# Editing a nanobody against an HPt domain-containing protein

The target was an HPt domain-containing protein from Gammaproteobacteria.

Target sequence: MNMARLNMSQIDELKDLMEEAFADLVETYISDCEEKITRLRAAIEASDAPLSAEISHSLKGSSANICAEDLSDLFKAIEDQARLDNLSQMPQPFSDVQDEYQRVKGALQNLL

Starting nanobody sequence: EVQLVESGGGLVQAGGSLRLSCVASGITLDDYLLAWYRQPPGNERDWVATIFGDLTFYADSVKGRFTVSRDNAKNTLYLQMNSLEPEDTATYYCWDLGQRIWGQGTLVTVSS

Predicted structure:
């Protein structure tokens, strides 16, 4: 079964667009995403719904921009629940984010 | 009707500066990915700069001299070009990944 975590048609266009800067884009996204995922976990554990919404909104945007549509949708789900001040259901969606992120990271690194 | 219109090109002496604009009509410029390309006379279109969310990326040949930015209120993408060299002579185009469209181009001529 295909384990594709990226929209490959769009990612190929992004590689062509970015040329020599594609590796920088991938590395910057990975570094930024890991920092923000760590901060998101801490915000959820602290029951800080506004901060959780802001961080997940940022991660949703950057993940869409790197063509990781499923990961972006997972961050959108966290953002939506955080904006409703509903953090009690967060352990499972956050675990799903972590699993999907590791798959996206691997897929991006294979493109370098 | 959706279109991108570049402006701000012209004749400038080496060492000079120009600011290019790309105005979108019929759409709102997306936060997804916007880029500047240039086509020197008789050559292929080359990547110049990309704005990707809050991140910016530049071709090595323009790094430190050019700055890409946007003004969402004016629906406009900018390219500030400083320390221009004759090798920067080209028609400059903006590109919107989300709409997969190019502008009509604006000619920059840098005289020695």
């Amino acid at each position: 079964m295909n384990m594709a975590r990226l929209n490959m048609s769009q990612i190929d266009e992004l590689k062509d667009l970015m040329e020599e800067a594609f590796a920088d884009l991938v590395e910057t996204y990975i570094s930024d995403c890991e920092e923000k995922i760590t901060r998101l976990r801490a915000a959820i554990e602290a029951s800080d719904a506004p901060l959780s919404a802001e961080i997940s909104h940022s991660l949703k945007g950057s993940s869409a921009n790197i063509c990781a549509e499923d990961l972006s949708d997972l961050f959108k789900a966290i953002e939506d629940q955080a904006r409703l001040d509903n953090l009690s259901q967060m352990p499972q969606p956050f675990s799903d984010v972590q699993d999907e992120y590791q798959r996206v990271k691997g897929a991006l690194q294979n493109l370098l | 009707e959706v279109q991108l219109v570049e402006s701000g090109g012209g004749l400038v002496q080496a060492g000079g500066s120009l600011r290019l604009s790309c105005v979108a009509s019929g759409i709102t410029l997306d936060d997804y990915l916007l880029a500047w390309y240039r086509q020197p006379p008789g050559n292929e279109r080359d990547w110049v700069a990309t704005i990707f969310g809050d991140l910016t990326f530049y071709a090595d040949s323009v790094k430190g001299r050019f700055t890409v930015s946007r003004d969402n209120a004016k629906n406009t993408l900018y390219l500030q070009m400083n320390s221009l060299e004759p090798e920067d002579t080209a028609t400059y185009y903006c590109w919107d990944l989300g709409q997969r469209i190019w502008g009509q181009g604006t000619l920059v001529t840098v005289s020695s």

All structures and binding effects described here were predicted by a model, and none was measured in an experiment.

1. The first variant made Tyr32Ser in the binder's CDR1. The starting design had no reliable placement on the target, so Tyr32 had no contacts to assign. For this binder, the edit was predicted to be binding-neutral. The placement remained uncertain with the smaller serine, and the starting design stayed as the baseline.

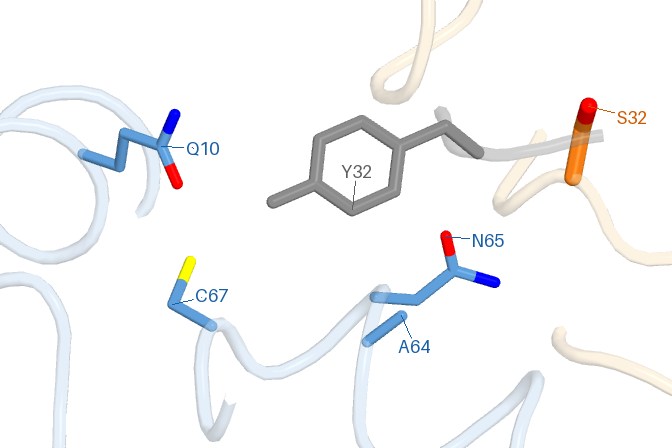
Tyr32Ser, with the old side chain in gray, the new one in orange, and target residues Gln10, Ala64, Asn65 and Cys67 in blue. In every panel, a dashed line is a polar contact in that particular model; the text counts only contacts that most of the models share.

2. Leu55Arg put a positive charge in CDR2, replacing a leucine whose contacts were likewise unknown. The variant was predicted to bind better and became the baseline. Arg55 lay against target Thr28 and formed a salt bridge with target Asp32. A long, basic side chain reaching an acidic one may have helped the binder settle into a defined position.

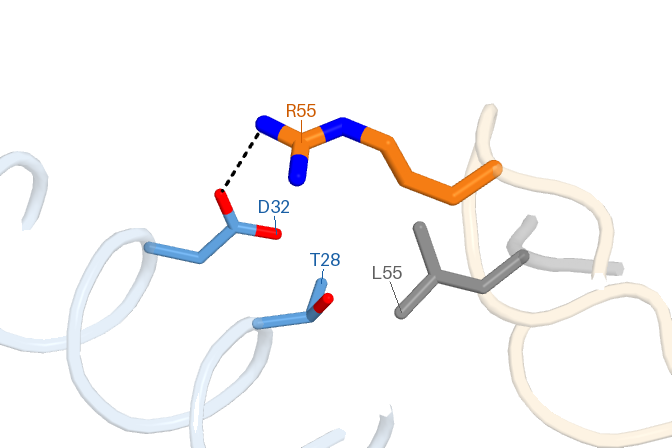
Leu55Arg beside target Thr28 and Asp32.

3. Gly53Leu added a side chain in CDR2, where glycine had made no consistent contact. Versus the baseline, this variant was probably the stronger binder, and it was carried forward. Leu53 packed against target Thr28, Asp32 and Ser62, apparently filling space that glycine had left empty. Binder Asp31 gained contact with target Ser58 and a backbone hydrogen bond to target Asn65. Binder Leu33 also reached target Leu25, although binder Trp95 lost target Leu14.

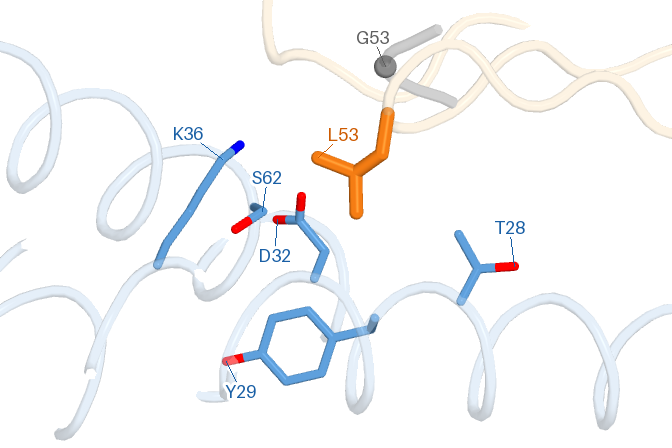
Gly53Leu among target Thr28, Tyr29, Asp32, Lys36 and Ser62.

4. Phe52Val shrank a CDR2 residue whose ring rested on target Leu25, Tyr29, Ser62 and Asn65. The predicted binding outlook was strongly negative, and the edit was dropped. The binder could no longer be placed with confidence. Valine is also hydrophobic, but it was probably too short to span the surface that the flat ring had covered.

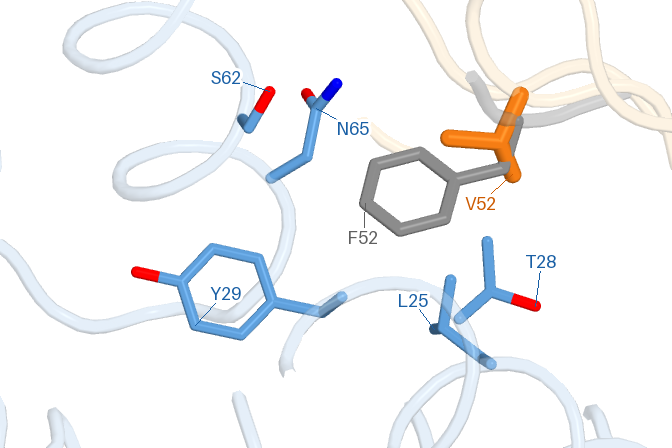
Phe52Val with target Leu25, Thr28, Tyr29, Ser62 and Asn65.

5. Leu97Gln and Gly98Leu came together in CDR3. Leu97 had only grazed target Leu14 and Asn65, and Gly98 had grazed the same asparagine. The model suggested that the pair greatly enhanced recognition of the target, and both entered the baseline. Gln97 packed against target Asn65 and Leu98 against target Ala64. Binder Leu33 gained target Leu14, while binder Asp31 lost its packing on target Ser58 and its backbone bond to target Asn65. An amide beside an amide and a leucine over a small nonpolar residue were plausible matches, but neither edit could be credited alone.

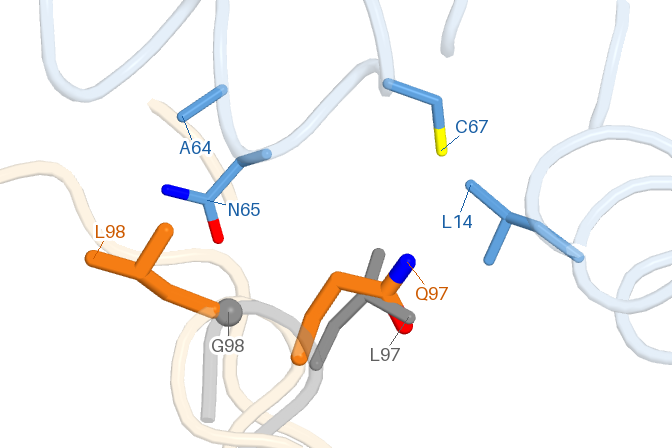
Leu97Gln and Gly98Leu near target Leu14, Ala64, Asn65 and Cys67.

6. Phe52Asp and Phe57Trp changed two CDR2 rings. Phe52 had covered target Leu25, Tyr29, Ser62 and Asn65, and Phe57 had covered target Met18, Ala21, Asp24 and Leu25. For this binder, the pair was predicted to hinder binding severely, and it was discarded. Trp57 met target Met18, Leu25 and Thr28 and hydrogen-bonded to target Asp24, but Asp52 merely brushed target Asn65. Binder Asp31, Leu33 and Leu53 lost contacts too. Losing the ring at 52 was a plausible cause, given the valine result, though tryptophan's share was unknown.

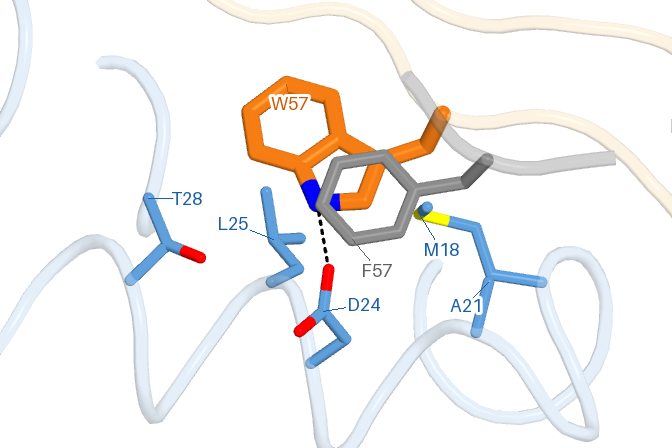
Phe57Trp with target Met18, Ala21, Asp24, Leu25 and Thr28.

7. This variant combined Asp31Glu in CDR1 with Phe52Tyr and Leu53Asn in CDR2. Asp31 had hydrogen-bonded to target Ser58, while Phe52 and Leu53 had covered adjoining patches around target Ser62. The variant was expected to bind far worse and was dropped. Glu31 found no lasting partner, Tyr52 traded target Tyr29 and Asn65 for target Thr28, and Asn53 only skimmed target Lys36 and Ser62. Binder Leu33 and Leu98 also lost contacts. Added polarity may have disrupted the CDR2 packing, but the three effects could not be separated.

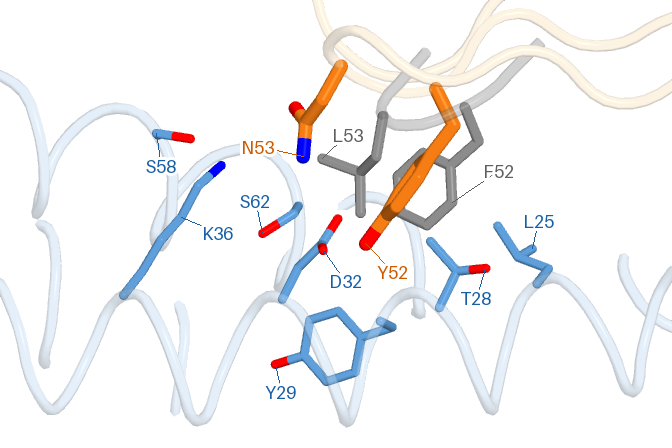
Phe52Tyr and Leu53Asn among target Leu25, Thr28, Tyr29, Asp32, Lys36 and Ser62.

8. Gln99Asn shortened a CDR3 residue that had no stable contact with the target. Versus the baseline, the variant was predicted to be about as good a binder, and it was not adopted. Asn99 made no stable contact either, which probably explained why its length mattered so little.

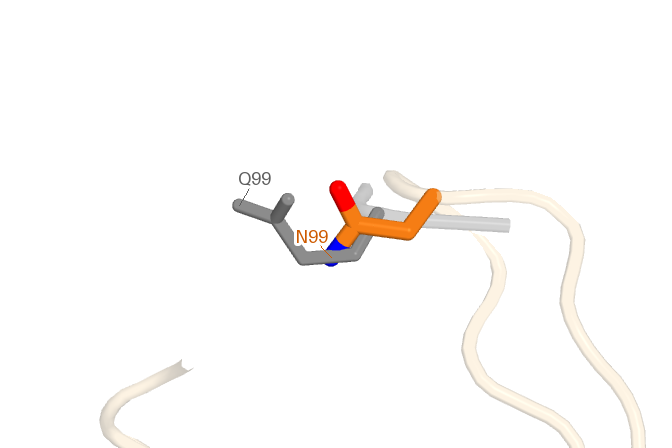
Gln99Asn, with no target residue near enough to draw.

9. Leu53Trp enlarged the CDR2 side chain that sat against target Thr28, Asp32 and Ser62. The computed binding outlook was strongly negative, so leucine stayed. Trp53 touched target Asp32, Lys36 and Ser62 and hydrogen-bonded to target Ser58, and binder Arg55 recovered its salt bridge, which had lapsed in the baseline. However, position 53 lost target Thr28, and binder Leu98 lost target Ala64. The bulky ring may have shifted the binder at a cost that the new contacts could not repay.

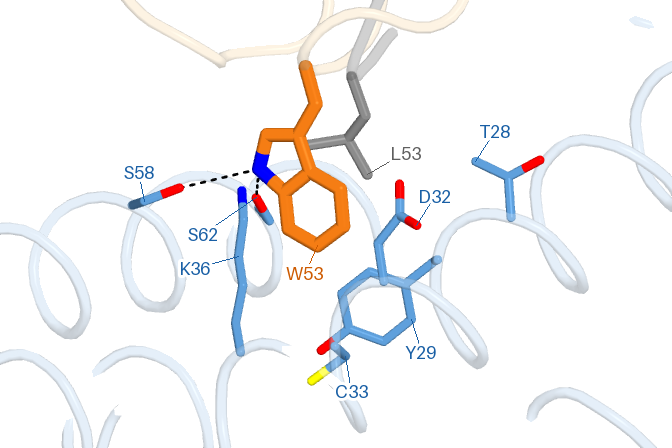
Leu53Trp with nearby target residues including Thr28, Asp32, Lys36, Ser58 and Ser62.

10. Gln97Ser trimmed the CDR3 residue that lay against target Asn65. The model suggested that this hindered recognition of the target, and glutamine was retained. Ser97 hydrogen-bonded to target Asn65, and binder Tyr37 and Trp95 gained contacts around target Leu17. Meanwhile, binder Trp47 and Phe57 came away from target Met18, and binder Asp31 lost its bond to target Ser58. The shorter side chain perhaps drew the binder into a less favorable position.

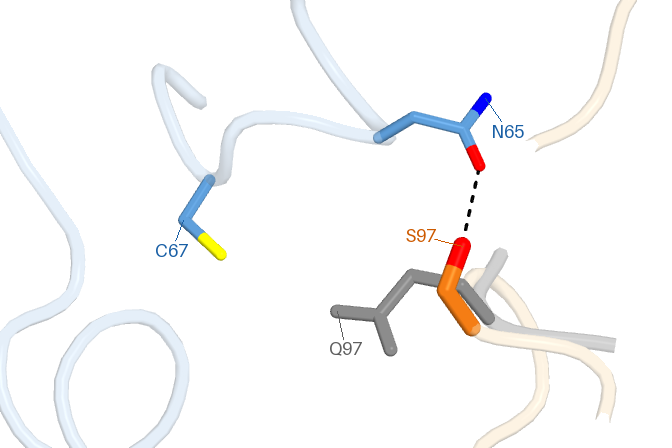
Gln97Ser beside target Asn65 and Cys67.

11. Thr50Gly removed a CDR2 side chain that touched target Met18. For this binder, the edit was computed to be binding-neutral, and the baseline stood. Gly50 made no consistent contact, while binder Phe57 gained target Thr28 and binder Gln97 gained target Leu14. Either the threonine contributed little or these gains offset its loss.

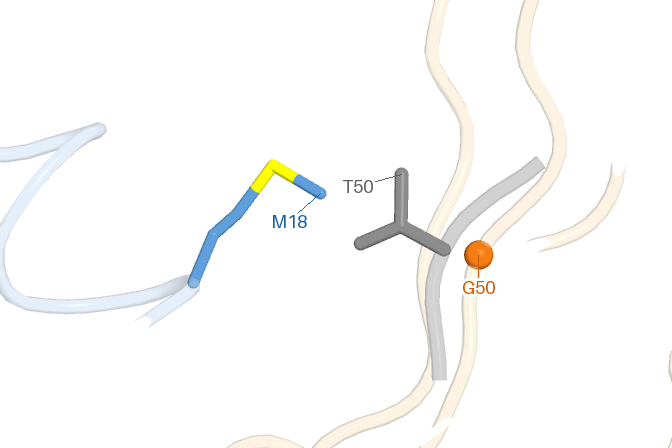
Thr50Gly next to target Met18.

12. Leu33Gly in CDR1 was paired with Leu53Ser in CDR2. Leu33 had packed against target Leu14, Leu25 and Asn65, with a backbone hydrogen bond to that asparagine, and Leu53 had met target Thr28, Asp32 and Ser62. The variant was predicted to bind far worse and was set aside. Gly33 scarcely reached target Asn65, and Ser53 only brushed target Asp32 and Ser62. The loss of nonpolar bulk was the likely reason, although the cost could not be divided between the edits.

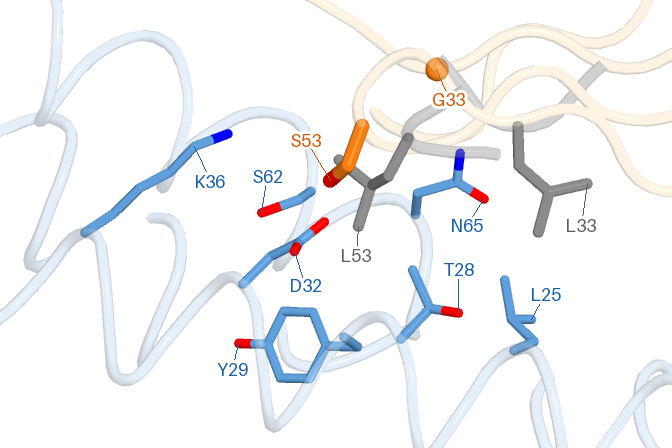
Leu53Ser and Leu33Gly with target residues including Leu25, Thr28, Asp32, Ser62 and Asn65.

13. Leu98Met placed a more flexible chain in CDR3, where leucine rested on target Ala64. Versus the baseline, the variant was expected to bind about equally well, and leucine remained. Met98 settled on target Gly61 instead, suggesting that either nonpolar chain could find a place among the small residues of this target helix.

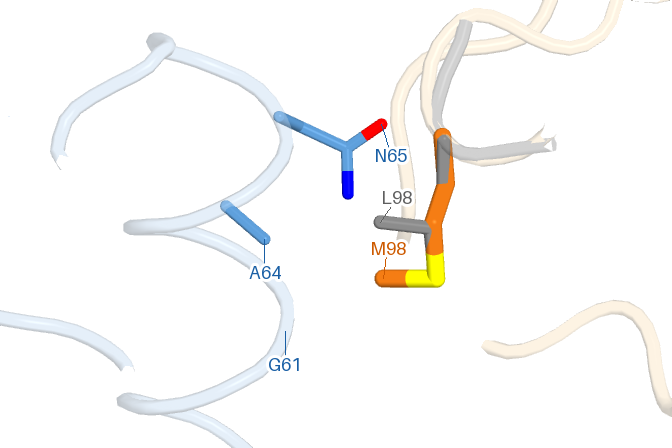
Leu98Met near target Gly61, Ala64 and Asn65.

14. Gln97Tyr introduced a ring at the CDR3 position that leaned on target Asn65. The modelled binding outlook was negative, and the edit was rejected. Tyr97 packed against target Leu14, Leu17 and Cys67 and hydrogen-bonded to the backbone of target Gln10, but it no longer met Asn65. Together with the serine result, this suggested that glutamine's fit against that asparagine mattered more than extra contacts nearby.

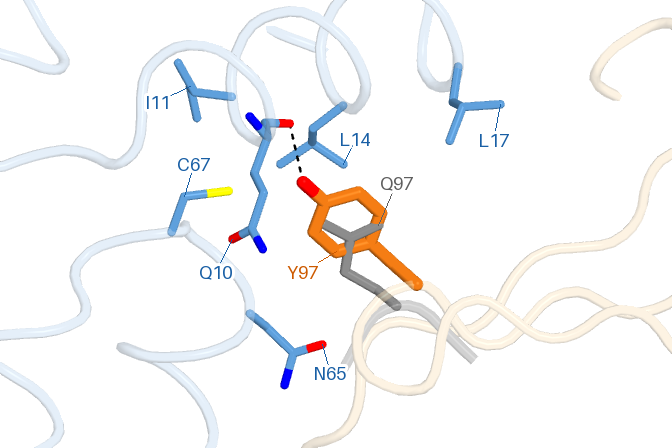
Gln97Tyr among target Gln10, Ile11, Leu14, Leu17, Asn65 and Cys67.

15. Thr28Lys, Asp30Glu and Tyr32Ser were combined in CDR1. Binder Thr28 and Asp30 had no regular target partners, and Tyr32 only grazed target Asn65. The model suggested that the edits enhanced recognition of the target, and all three joined the baseline. The new residues touched the target no more than the old ones had, so the benefit was probably indirect. Binder Asp31 lost its bond to target Ser58 but regained its backbone bond to target Asn65. Binder Gln97 hydrogen-bonded to that asparagine's backbone, and binder Phe57 reached target Thr28.

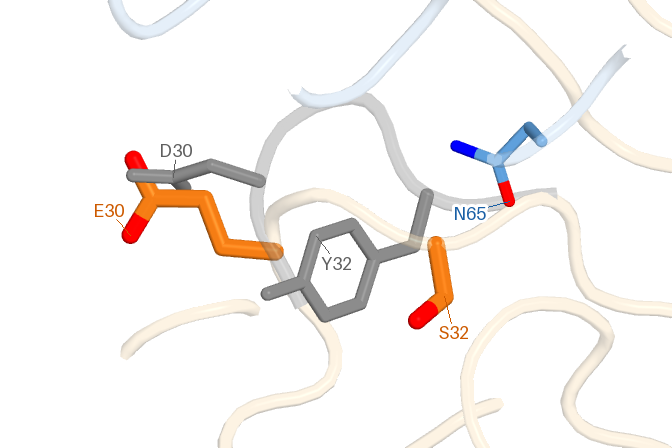
Tyr32Ser and Asp30Glu with target Asn65.

16. Ser32Tyr restored the original CDR1 tyrosine in place of a serine that lightly touched target Asn65. For this binder, the edit was predicted to hinder binding, so serine was kept. Tyr32 touched the asparagine just as lightly, but binder Gln97 lost its hydrogen bond there and binder Leu98 lost its packing on the same residue. This isolated a benefit of serine, which may have left CDR3 room to settle. Serine's neutrality in the first variant suggested that the benefit depended on an established interface or on the neighboring edits.

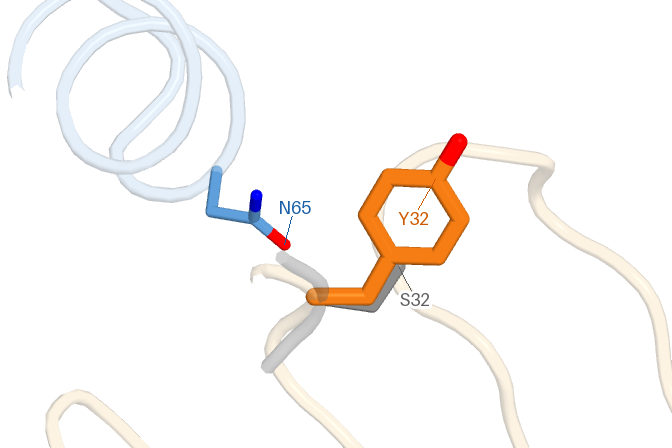
Ser32Tyr beside target Asn65.

17. Leu33Trp enlarged the CDR1 residue that lay against target Leu14, Leu25 and Asn65 and bonded to that asparagine through its backbone. The variant was predicted to bind far worse and was dropped. Trp33 kept those packing partners and added target Met18, but the backbone bond disappeared. Binder Thr50 and Phe57 lost target Met18, and binder Leu98 lost target Asn65. The large ring probably crowded its neighbors off the target.

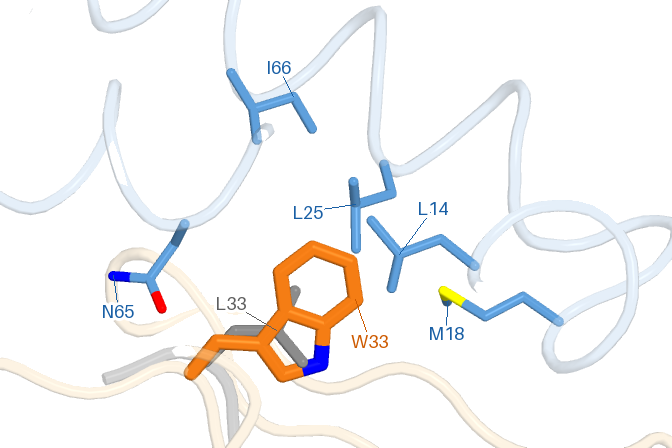
Leu33Trp among target Leu14, Met18, Leu25, Asn65 and Ile66.

The best design was variant 15, which carried Thr28Lys, Asp30Glu, Tyr32Ser, Gly53Leu, Leu55Arg, Leu97Gln and Gly98Leu. It had a confidently modelled interface and was predicted to bind far better than the start.

Final nanobody sequence: EVQLVESGGGLVQAGGSLRLSCVASGIKLEDSLLAWYRQPPGNERDWVATIFLDRTFYADSVKGRFTVSRDNAKNTLYLQMNSLEPEDTATYYCWDQLQRIWGQGTLVTVSS

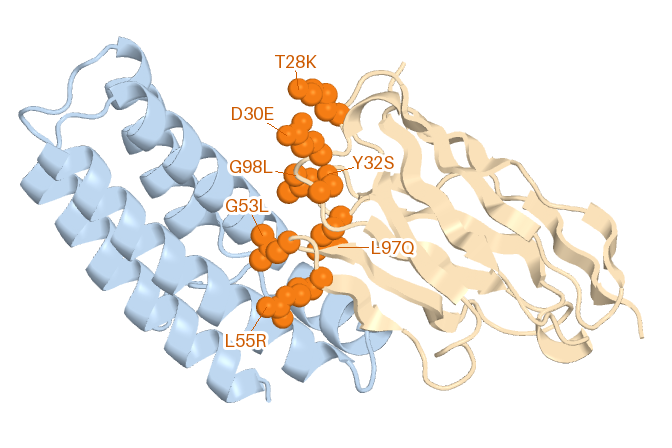
The final complex, with the target in pale blue, the binder in pale orange, and side chains that differ from the start as orange spheres.

The predictions favored a closely fitted nonpolar core against the target's helices. On the binder, this meant phenylalanine at 52 over target Leu25 and Tyr29, leucine at 33 against target Leu14 and Leu25, and leucine at 53 against target Thr28, Asp32 and Ser62. Binder Phe57 and the framework residues Tyr37 and Trp47 extended this surface over the patch around target Leu17 and Met18, though none was tested alone.

Target Asn65 was the main polar partner, held by the backbones of binder Asp31 and Leu33 and by Gln97. Around it, the predictions favored glutamine at 97, leucine or methionine at 98, and a small serine at 32. Arginine was favored over leucine at 55, although its salt bridge did not persist in the final design, where the unedited binder Arg100 formed one with target Glu13. Binder positions 50 and 99 tolerated the edits tried.

The predictions argued against removing the ring at 52, placing tryptophan at 33 or 53, and replacing Gln97 with serine or tyrosine. Combinations that made the core smaller or more polar also fared poorly. Overall, they favored side chains sized to preserve their neighbors' contacts over those that simply touched more of the target.